# Substitutions in a minibinder against a cyanobacterial protein-tyrosine-phosphatase

The target is a protein-tyrosine-phosphatase from Cyanophyceae.

Target sequence: MKQVLFLCTGNYYRSRFAENLFNHLAAQKGLDWQADSRGLALERGTNNIGAMSHYAVAALKERGIIILPEERFPKSAMEEDFQKFDLIIAVDESEHRPLMQERFLPWMDNIEYWLIDDIGETSPQQALGELEQKVLKLIEKLINN

Starting binder: MDDDYLITLEEFEEMLEDDELRELMKLHFSGMDDEQMYKRFKESIKNNPKNAEIFEEIKEMPDPLEKLKEWLEAAKR

Computed backbone of the complex, before any changes:
């Protein structure tokens, strides 16, 4: 079982959506990969109440993915996480590369970065739509490899 | 109960007598009864140091219930 780690700032919204979507699609397609997620700076997520953004929960529900009430709270990335996972993806390079440089410098150039915010999107739906497409492309890449 | 220094269940349930606060709590902690919401709210506060800081500031304000509602309203996103 190979493992992918999705990183965002708060582990509340984007990386949780990516993790759950990936796991659902990987299971559907019999792909021997599993996702997890972490946050690079939980304290920068002001007003992050509860375990997961309700925008992410709703978007997952629209896709047939149910988040249970016992869902885990955001988790901080730790040094050991960069040693455990086969693939590590920060979902927004402009936001996450500076955080990697600040907090995890030895690993800054050893992970993959996605570019989500190149169209000036302002809505949660637009941001998650781009992230969804990136996850779908990743799944296709892993199936064909 | 396990860690009551933030707020007790009785204090939390008193705040929930405010209908607007109850609806905001249900939005953030859907499908939970009052005791479950209490436990999850406390976990949310402890999970994020920024949340802990904000909640302690709110408790010291002259109108803590109104400030709490403002915070939960801002957090709907």
């Amino acid at each position: 079982m190979k493992q992918v780690l999705f990183l965002c700032t708060g582990n509340y919204y984007r990386s949780r959506f990516a993790e759950n979507l990936f796991n659902h699609l990987a299971a559907q397609k019999g792909l021997d990969w599993q996702a997890d997620s972490r946050g690079l700076a939980l304290e920068r997520g002001t007003n992050n109440i509860g375990a997961m953004s309700h925008y992410a929960v709703a978007a997952l529900k629209e896709r047939g993915i149910i988040i249970l009430p016992e869902e885990r709270f955001p988790k901080s990335a730790m040094e050991e996480d960069f040693q455990k996972f086969d693939l590590i993806i920060a979902v927004d390079e402009s936001e996450h590369r500076p955080l990697m440089q600040e907090r995890f410098l030895p690993w800054m150039d050893n992970i993959e970065y996605w570019l989500i915010d190149d169209i000036g999107e302002t809505s949660p739906q637009q941001a998650l739509g781009e992230l969804e497409q990136k996850v779908l492309k990743l799944i296709e890449k892993l199936i064909n490899n | 109960m396990d860690d009551d220094y933030l707020i007790t269940l009785e204090e939390f349930e008193e705040m929930l007598e405010d209908d607007e606060l109850r609806e905001l709590m249900k939005l953030h902690f859907s499908g939970m009864d009052d005791e479950q919401m209490y436990k999850r709210f406390k976990e949310s506060i402890k999970n994020n140091p920024k949340n802990a800081e904000i909640f302690e500031e709110i408790k010291e304000m002259p109108d803590p219930l109104e400030k709490l509602k403002e915070w939960l309203e801002a957090a709907k996103r």

All structures and outcomes here are computed predictions, untested by experiment.

## N to W at position 48

The starting binder serves as the reference until a mutant outperforms it. Its loop residue N48 hydrogen-bonds to the backbone of target L42 and G45. With W here, the modelled complex seems more loosely bound. The mutant has no reliable placement, plausibly because an indole cannot reproduce the small amide's hydrogen bonds.

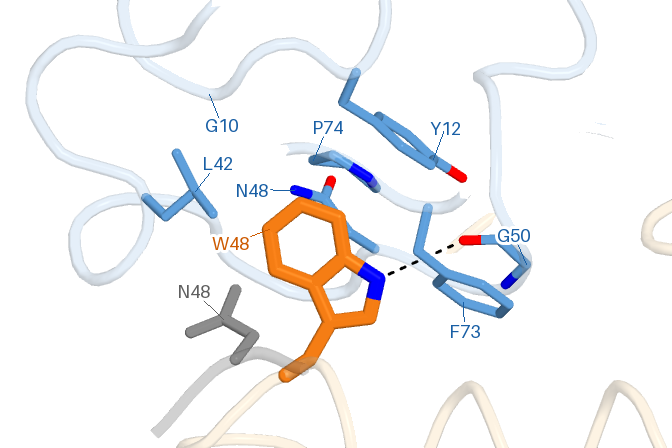
N to W at position 48, with the old side chain gray, the new one orange and target residues, including L42 and F73, blue. Each close-up shows one of several predicted models, with close polar atoms joined by dashes; the text goes by what most predictions agree on, which may be fewer bonds.

## L to S at position 72

Binder L72, in helix 5, rests against target I49. The short version for S here: likely much worse binding. No dependable binding geometry emerges. A small hydroxyl group is probably poor company for the hydrocarbon side chain of I49.

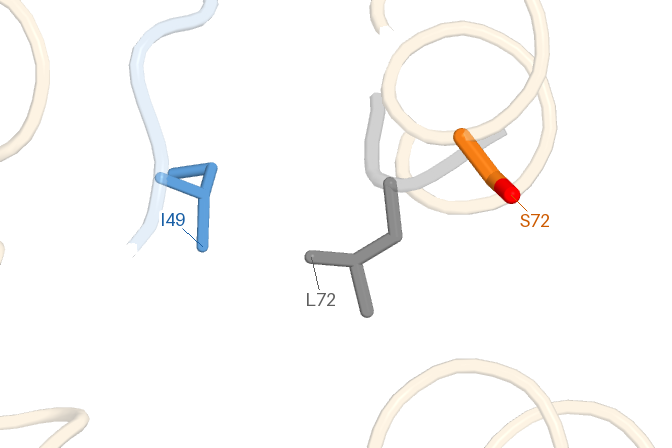
L to S at position 72, overlaid on the reference pose beside target I49.

## R to L at position 40, I to M at position 54

Binder R40, in helix 3, hydrogen-bonds to the backbone of target P69 and E71 and leans on F73. Binder I54, in helix 4, grazes target N47. Introduced together, these substitutions are a large predicted setback for binding. The mutant's placement is uncertain, and either lost hydrogen bonds or altered packing around helix 4 could be responsible.

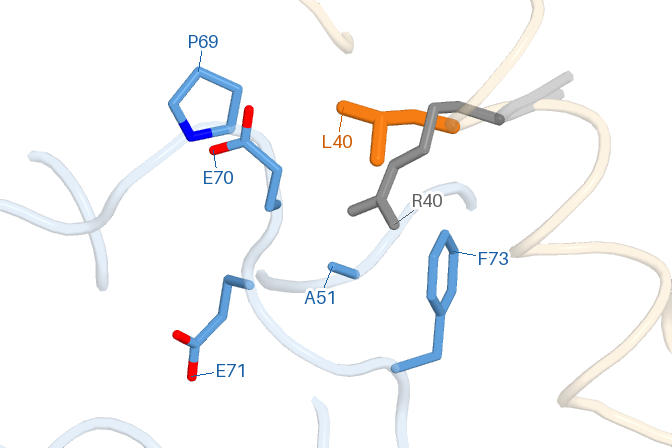
R to L at position 40, near target P69, E71 and F73.

## H to M at position 28

Binder H28, in helix 2, lies against target I49. With M here, the predicted direction for binding is downward. New contacts cannot be assigned with confidence. M is the more hydrophobic residue, so the shape or polarity of the histidine ring may matter more than greasiness.

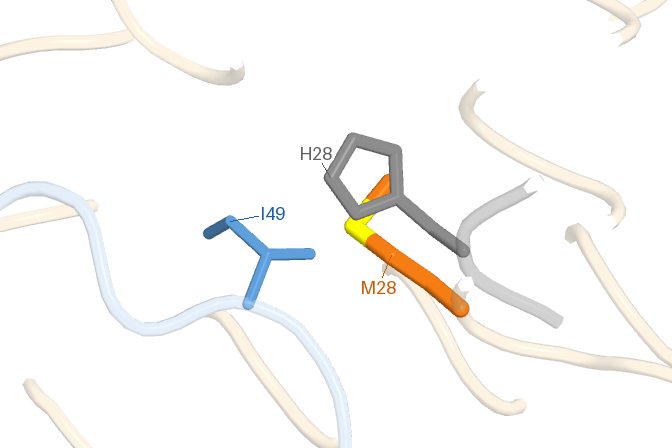
H to M at position 28, beside target I49.

## R to E at position 40, N to V at position 48

Both binder residues hydrogen-bond to target backbone, R40 at P69 and E71, and N48 at L42 and G45. If you make both substitutions, predicted binding goes down sharply. The model finds no convincing arrangement. Neither new side chain normally donates hydrogen bonds, a possible cause, but their effects cannot be separated.

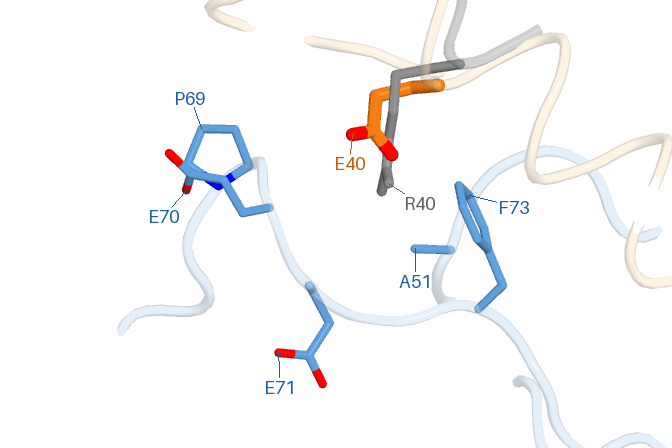
R to E at position 40, near target P69, E70, E71 and F73.

## S to Y at position 44, L to M at position 72

Binder S44, in helix 3, hydrogen-bonds to the backbone of target G50 and touches F73, while binder L72 meets target I49. With this pair, the binder's predicted hold loosens greatly. Its position becomes unclear. Either substitution might disturb the fit around target I49 and G50.

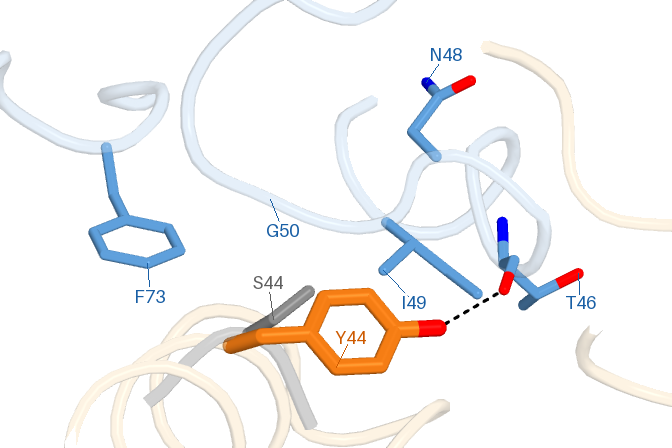
S to Y at position 44, near target I49, G50 and F73.

## S to W at position 44

This mutant replaces only binder S44, the partner of target G50 and F73. With W here, the modelled complex seems about as tightly bound, and the reference keeps S.

W44 hydrogen-bonds to the backbone of target N48 and lies against target I49, G50 and F73, while binder N48 picks up target E43. However, binder F29 loses target I49, and binder N48 and N51 lose their bonds to the backbone of target G45 and N48, respectively. A large ring can fit, but the gains and losses apparently cancel.

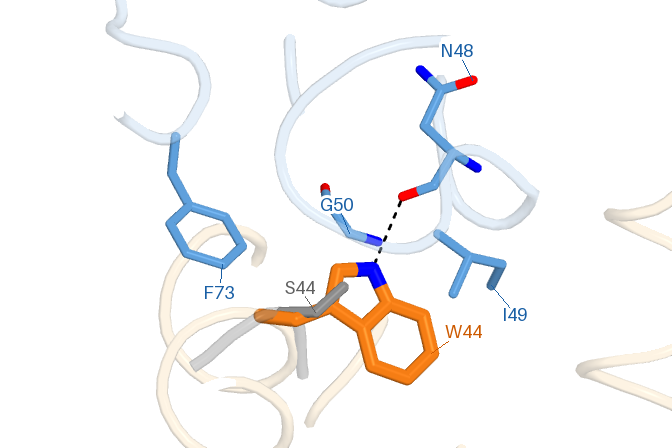
S to W at position 44, among target N48, I49, G50 and F73.

## E to S at position 43

Binder E43, in helix 3, sits against target F73. The short version for S here: likely far weaker binding. The model cannot place this mutant reliably. Glutamate's methylene groups can cover part of an aromatic ring, and serine may be too short to do so.

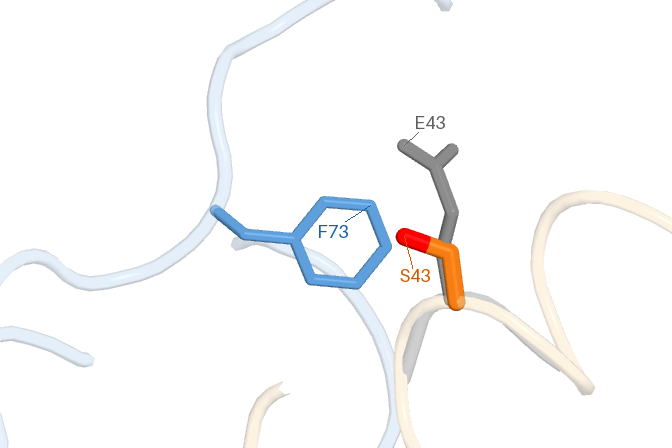
E to S at position 43, overlaid on the reference pose beside target F73.

## R to K at position 40, L to V at position 72

Binder R40 reaches target P69, E71 and F73, and binder L72 touches target I49. Introduced into this binder, the pair is a major setback for computed binding. No trustworthy pose results. Although K keeps the charge and V stays hydrophobic, both are shorter, and branched V suits helices less well than L. Either could be the cause.

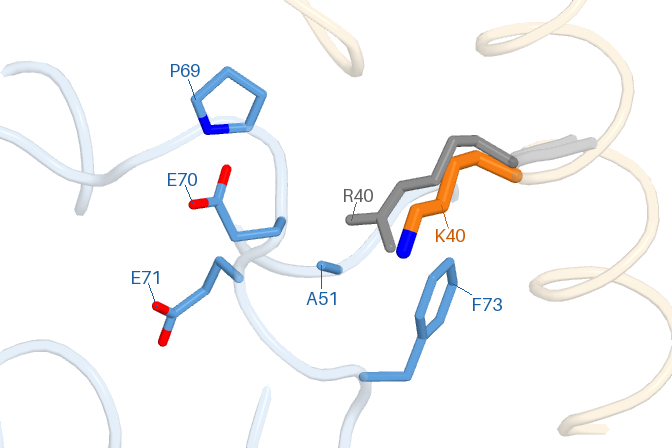
R to K at position 40, near target P69, E71 and F73.

## E to Y at position 43

Here an aromatic residue replaces binder E43, next to target F73. The expected direction for binding is steeply downward. The new contacts are unresolved. Since both S and Y fare badly, the position may depend on glutamate's charge or its slim, flexible shape.

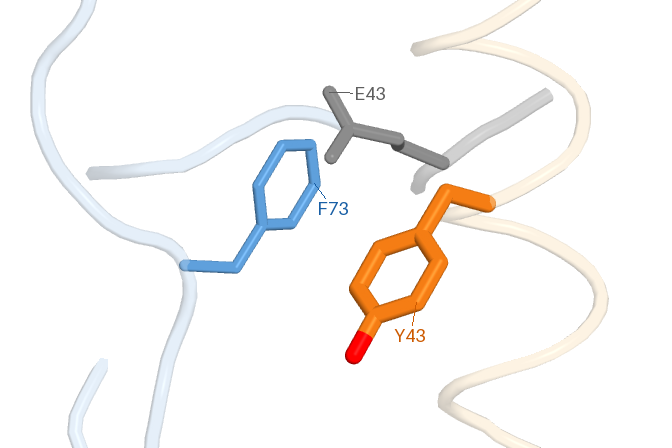
E to Y at position 43, beside target F73.

## K to R at position 39, K to L at position 76

Binder K39, in helix 3, has no persistent target contact, and binder K76, in helix 5, only brushes target H54. If you make both substitutions, predicted binding goes up, and this mutant becomes the reference.

R39 still lacks a regular partner, and L76 still just skims H54. Elsewhere, binder R40 gains contact with target E70, and binder R77 trades its packing against target Y55 for a hydrogen bond from its own backbone. The benefit may be indirect, and neither substitution can be credited alone.

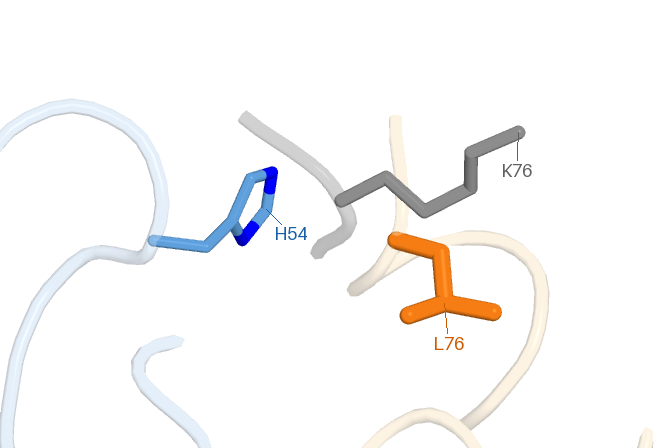
K to L at position 76, beside target H54.

## S to E at position 44

In the new reference, binder S44 still bonds to the backbone of target G50 and touches F73. With E here, the modelled hold loosens drastically, leaving no well-defined pose. Size alone is an unlikely reason, since W is tolerated. More plausibly, a carboxylate is costly to bury and cannot donate a hydrogen bond as S and W can.

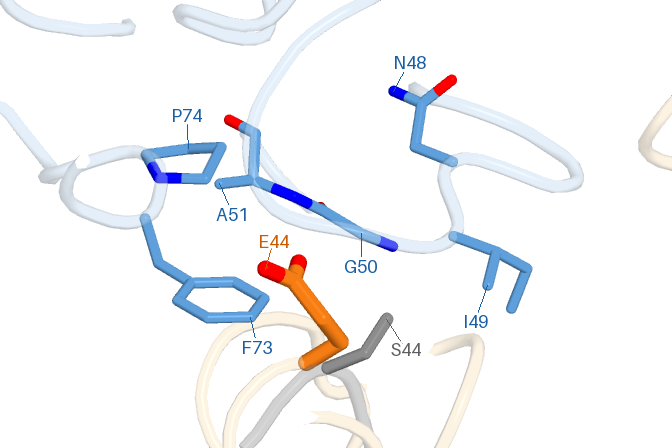
S to E at position 44, overlaid on the reference pose near target I49, G50 and F73.

## F to L at position 29, A to G at position 74

Binder F29, in a loop, covers target I49 and G50, while binder A74, in helix 5, lightly touches target N47. With both substitutions, the predicted complex seems far more loosely bound. Its geometry is uncertain. Losing the flat ring could spoil packing, glycine could destabilize the helix, or both.

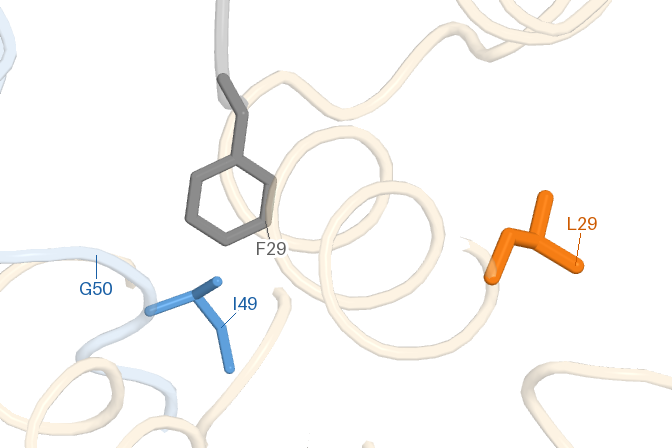
F to L at position 29, overlaid on the reference pose beside target I49 and G50.

## R to K at position 40, W to F at position 71

Binder R40 contacts target P69, E70, E71 and F73. Binder W71, in helix 5, hydrogen-bonds to target N47 and rests on I49. The short version for this pair: likely much worse binding. No reliable placement emerges. F lacks the indole NH, which might explain the loss, but K at position 40 prevents a clean attribution.

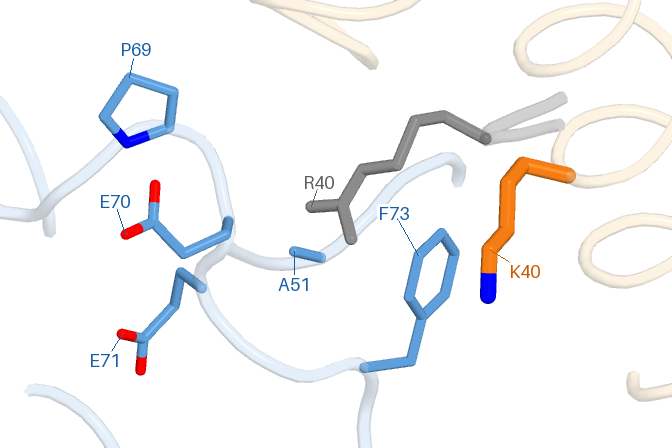
R to K at position 40, with target P69, E70, E71 and F73.

## R to N at position 40

This mutant changes only binder R40, which bonds to the backbone of target P69 and E71 and touches E70 and F73. Introduced into this binder, N is a predicted improvement for binding, and it is carried forward in the reference.

N40 keeps only the F73 contact, while binder S44 shifts its packing from target F73 to I49. The arginine's hydrogen bonds are therefore dispensable in this background. The contacts do not readily explain the gain, though a compact amide may let helix 3 settle more comfortably.

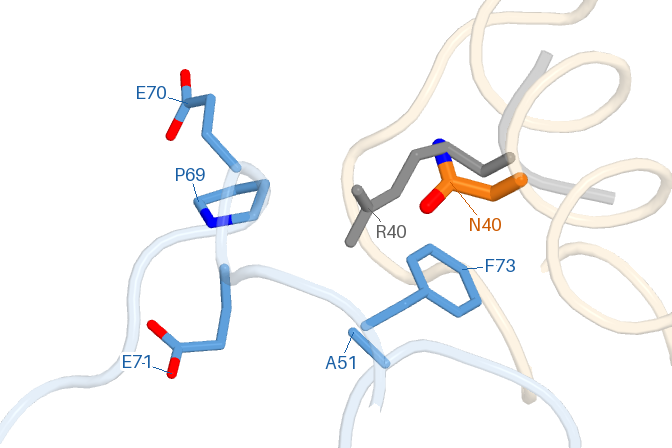
R to N at position 40, near target P69, E71 and F73.

## I to K at position 54

Binder I54 makes only glancing contact with target N47. With K here, predicted binding heads sharply downward. K54 finds no lasting target partner. So small a contact change explains little, but isoleucine may support the binder's own hydrophobic packing, where a charge would be unwelcome.

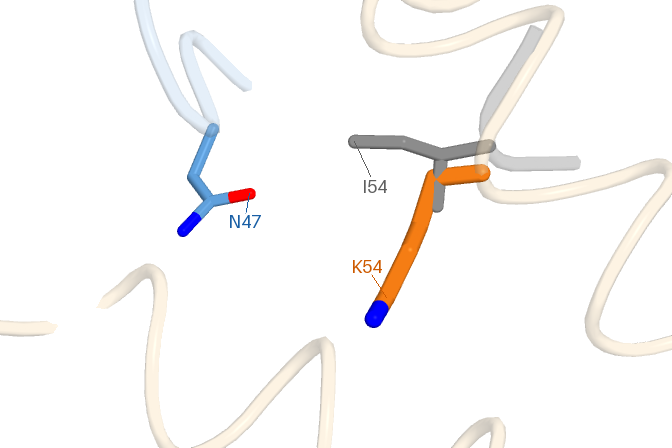
I to K at position 54, near target N47.

## K to A at position 59

Binder K59, in helix 4, has no consistent contact with the target. If you put A here, predicted binding more or less stays put, and the reference keeps K. A59 has no regular partner either, suggesting that this side chain contributes little.

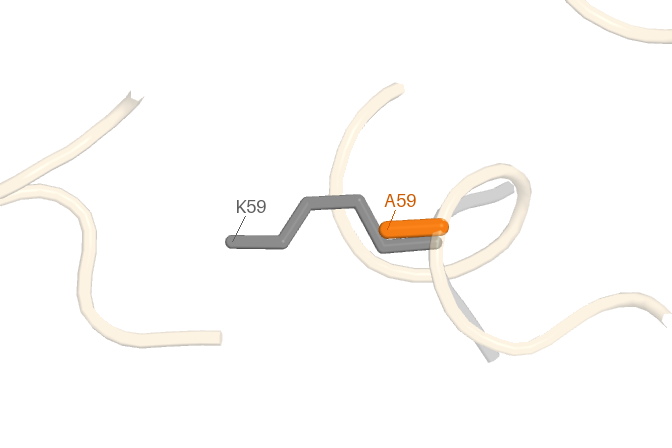
K to A at position 59, with no target residue close enough to draw.

## E to K at position 14

Binder E14, in helix 1, also lacks a stable target contact. With K here, the computed hold on the target loosens greatly. K14 gains no partner, so the contacts do not explain the result. Reversing the charge might upset interactions within the binder.

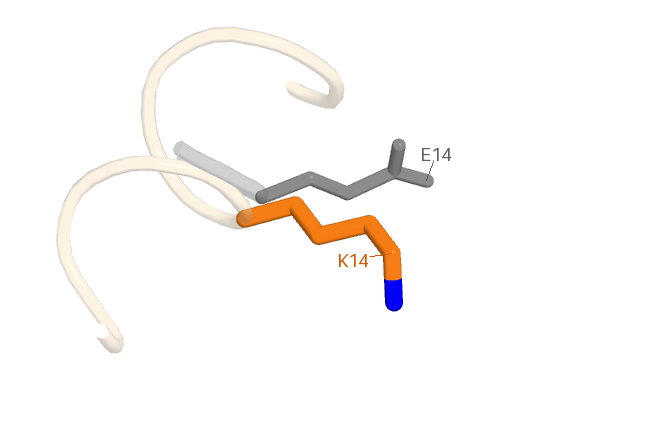
E to K at position 14, with no target residue within drawing range.

## What this target wants from a binder

The best design combines K to R at position 39, R to N at position 40 and K to L at position 76. It is predicted to bind far better than the start, with a confidently modelled interface.

Final binder: MDDDYLITLEEFEEMLEDDELRELMKLHFSGMDDEQMYRNFKESIKNNPKNAEIFEEIKEMPDPLEKLKEWLEAALR

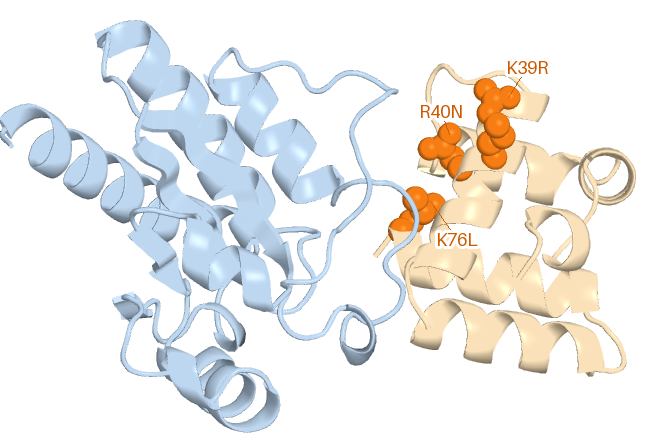
The final complex, with the target pale blue, the binder pale orange and the substituted side chains at positions 39, 40 and 76 as orange spheres.

The predictions favor covering two hydrophobic target residues. Target I49 is surrounded by the rings of binder H28, F29 and W71, together with S44. Target F73 is met by the polar side chains of binder N40, E43 and N47. N is preferred over R at position 40, and E over S or Y at position 43.

They also favor neutral hydrogen-bonding side chains facing the target's backbone. Binder S44 pairs with target G50, binder N47 with target P74, binder N48 with target L42 and G45, and binder N51 with target N48. Binder W71 adds a bond to target N47, and the backbone of binder R77 one to target Y55. Position 44 accepts W without a clear gain, and binder R39 and L76 are supported only as a pair.

On the binder, the predictions argue against E at position 44, W at 48 and M at 28. They also favor keeping L72, I54 and E14, although none is among the final interface contacts, so a residue outside that set is not automatically free to change.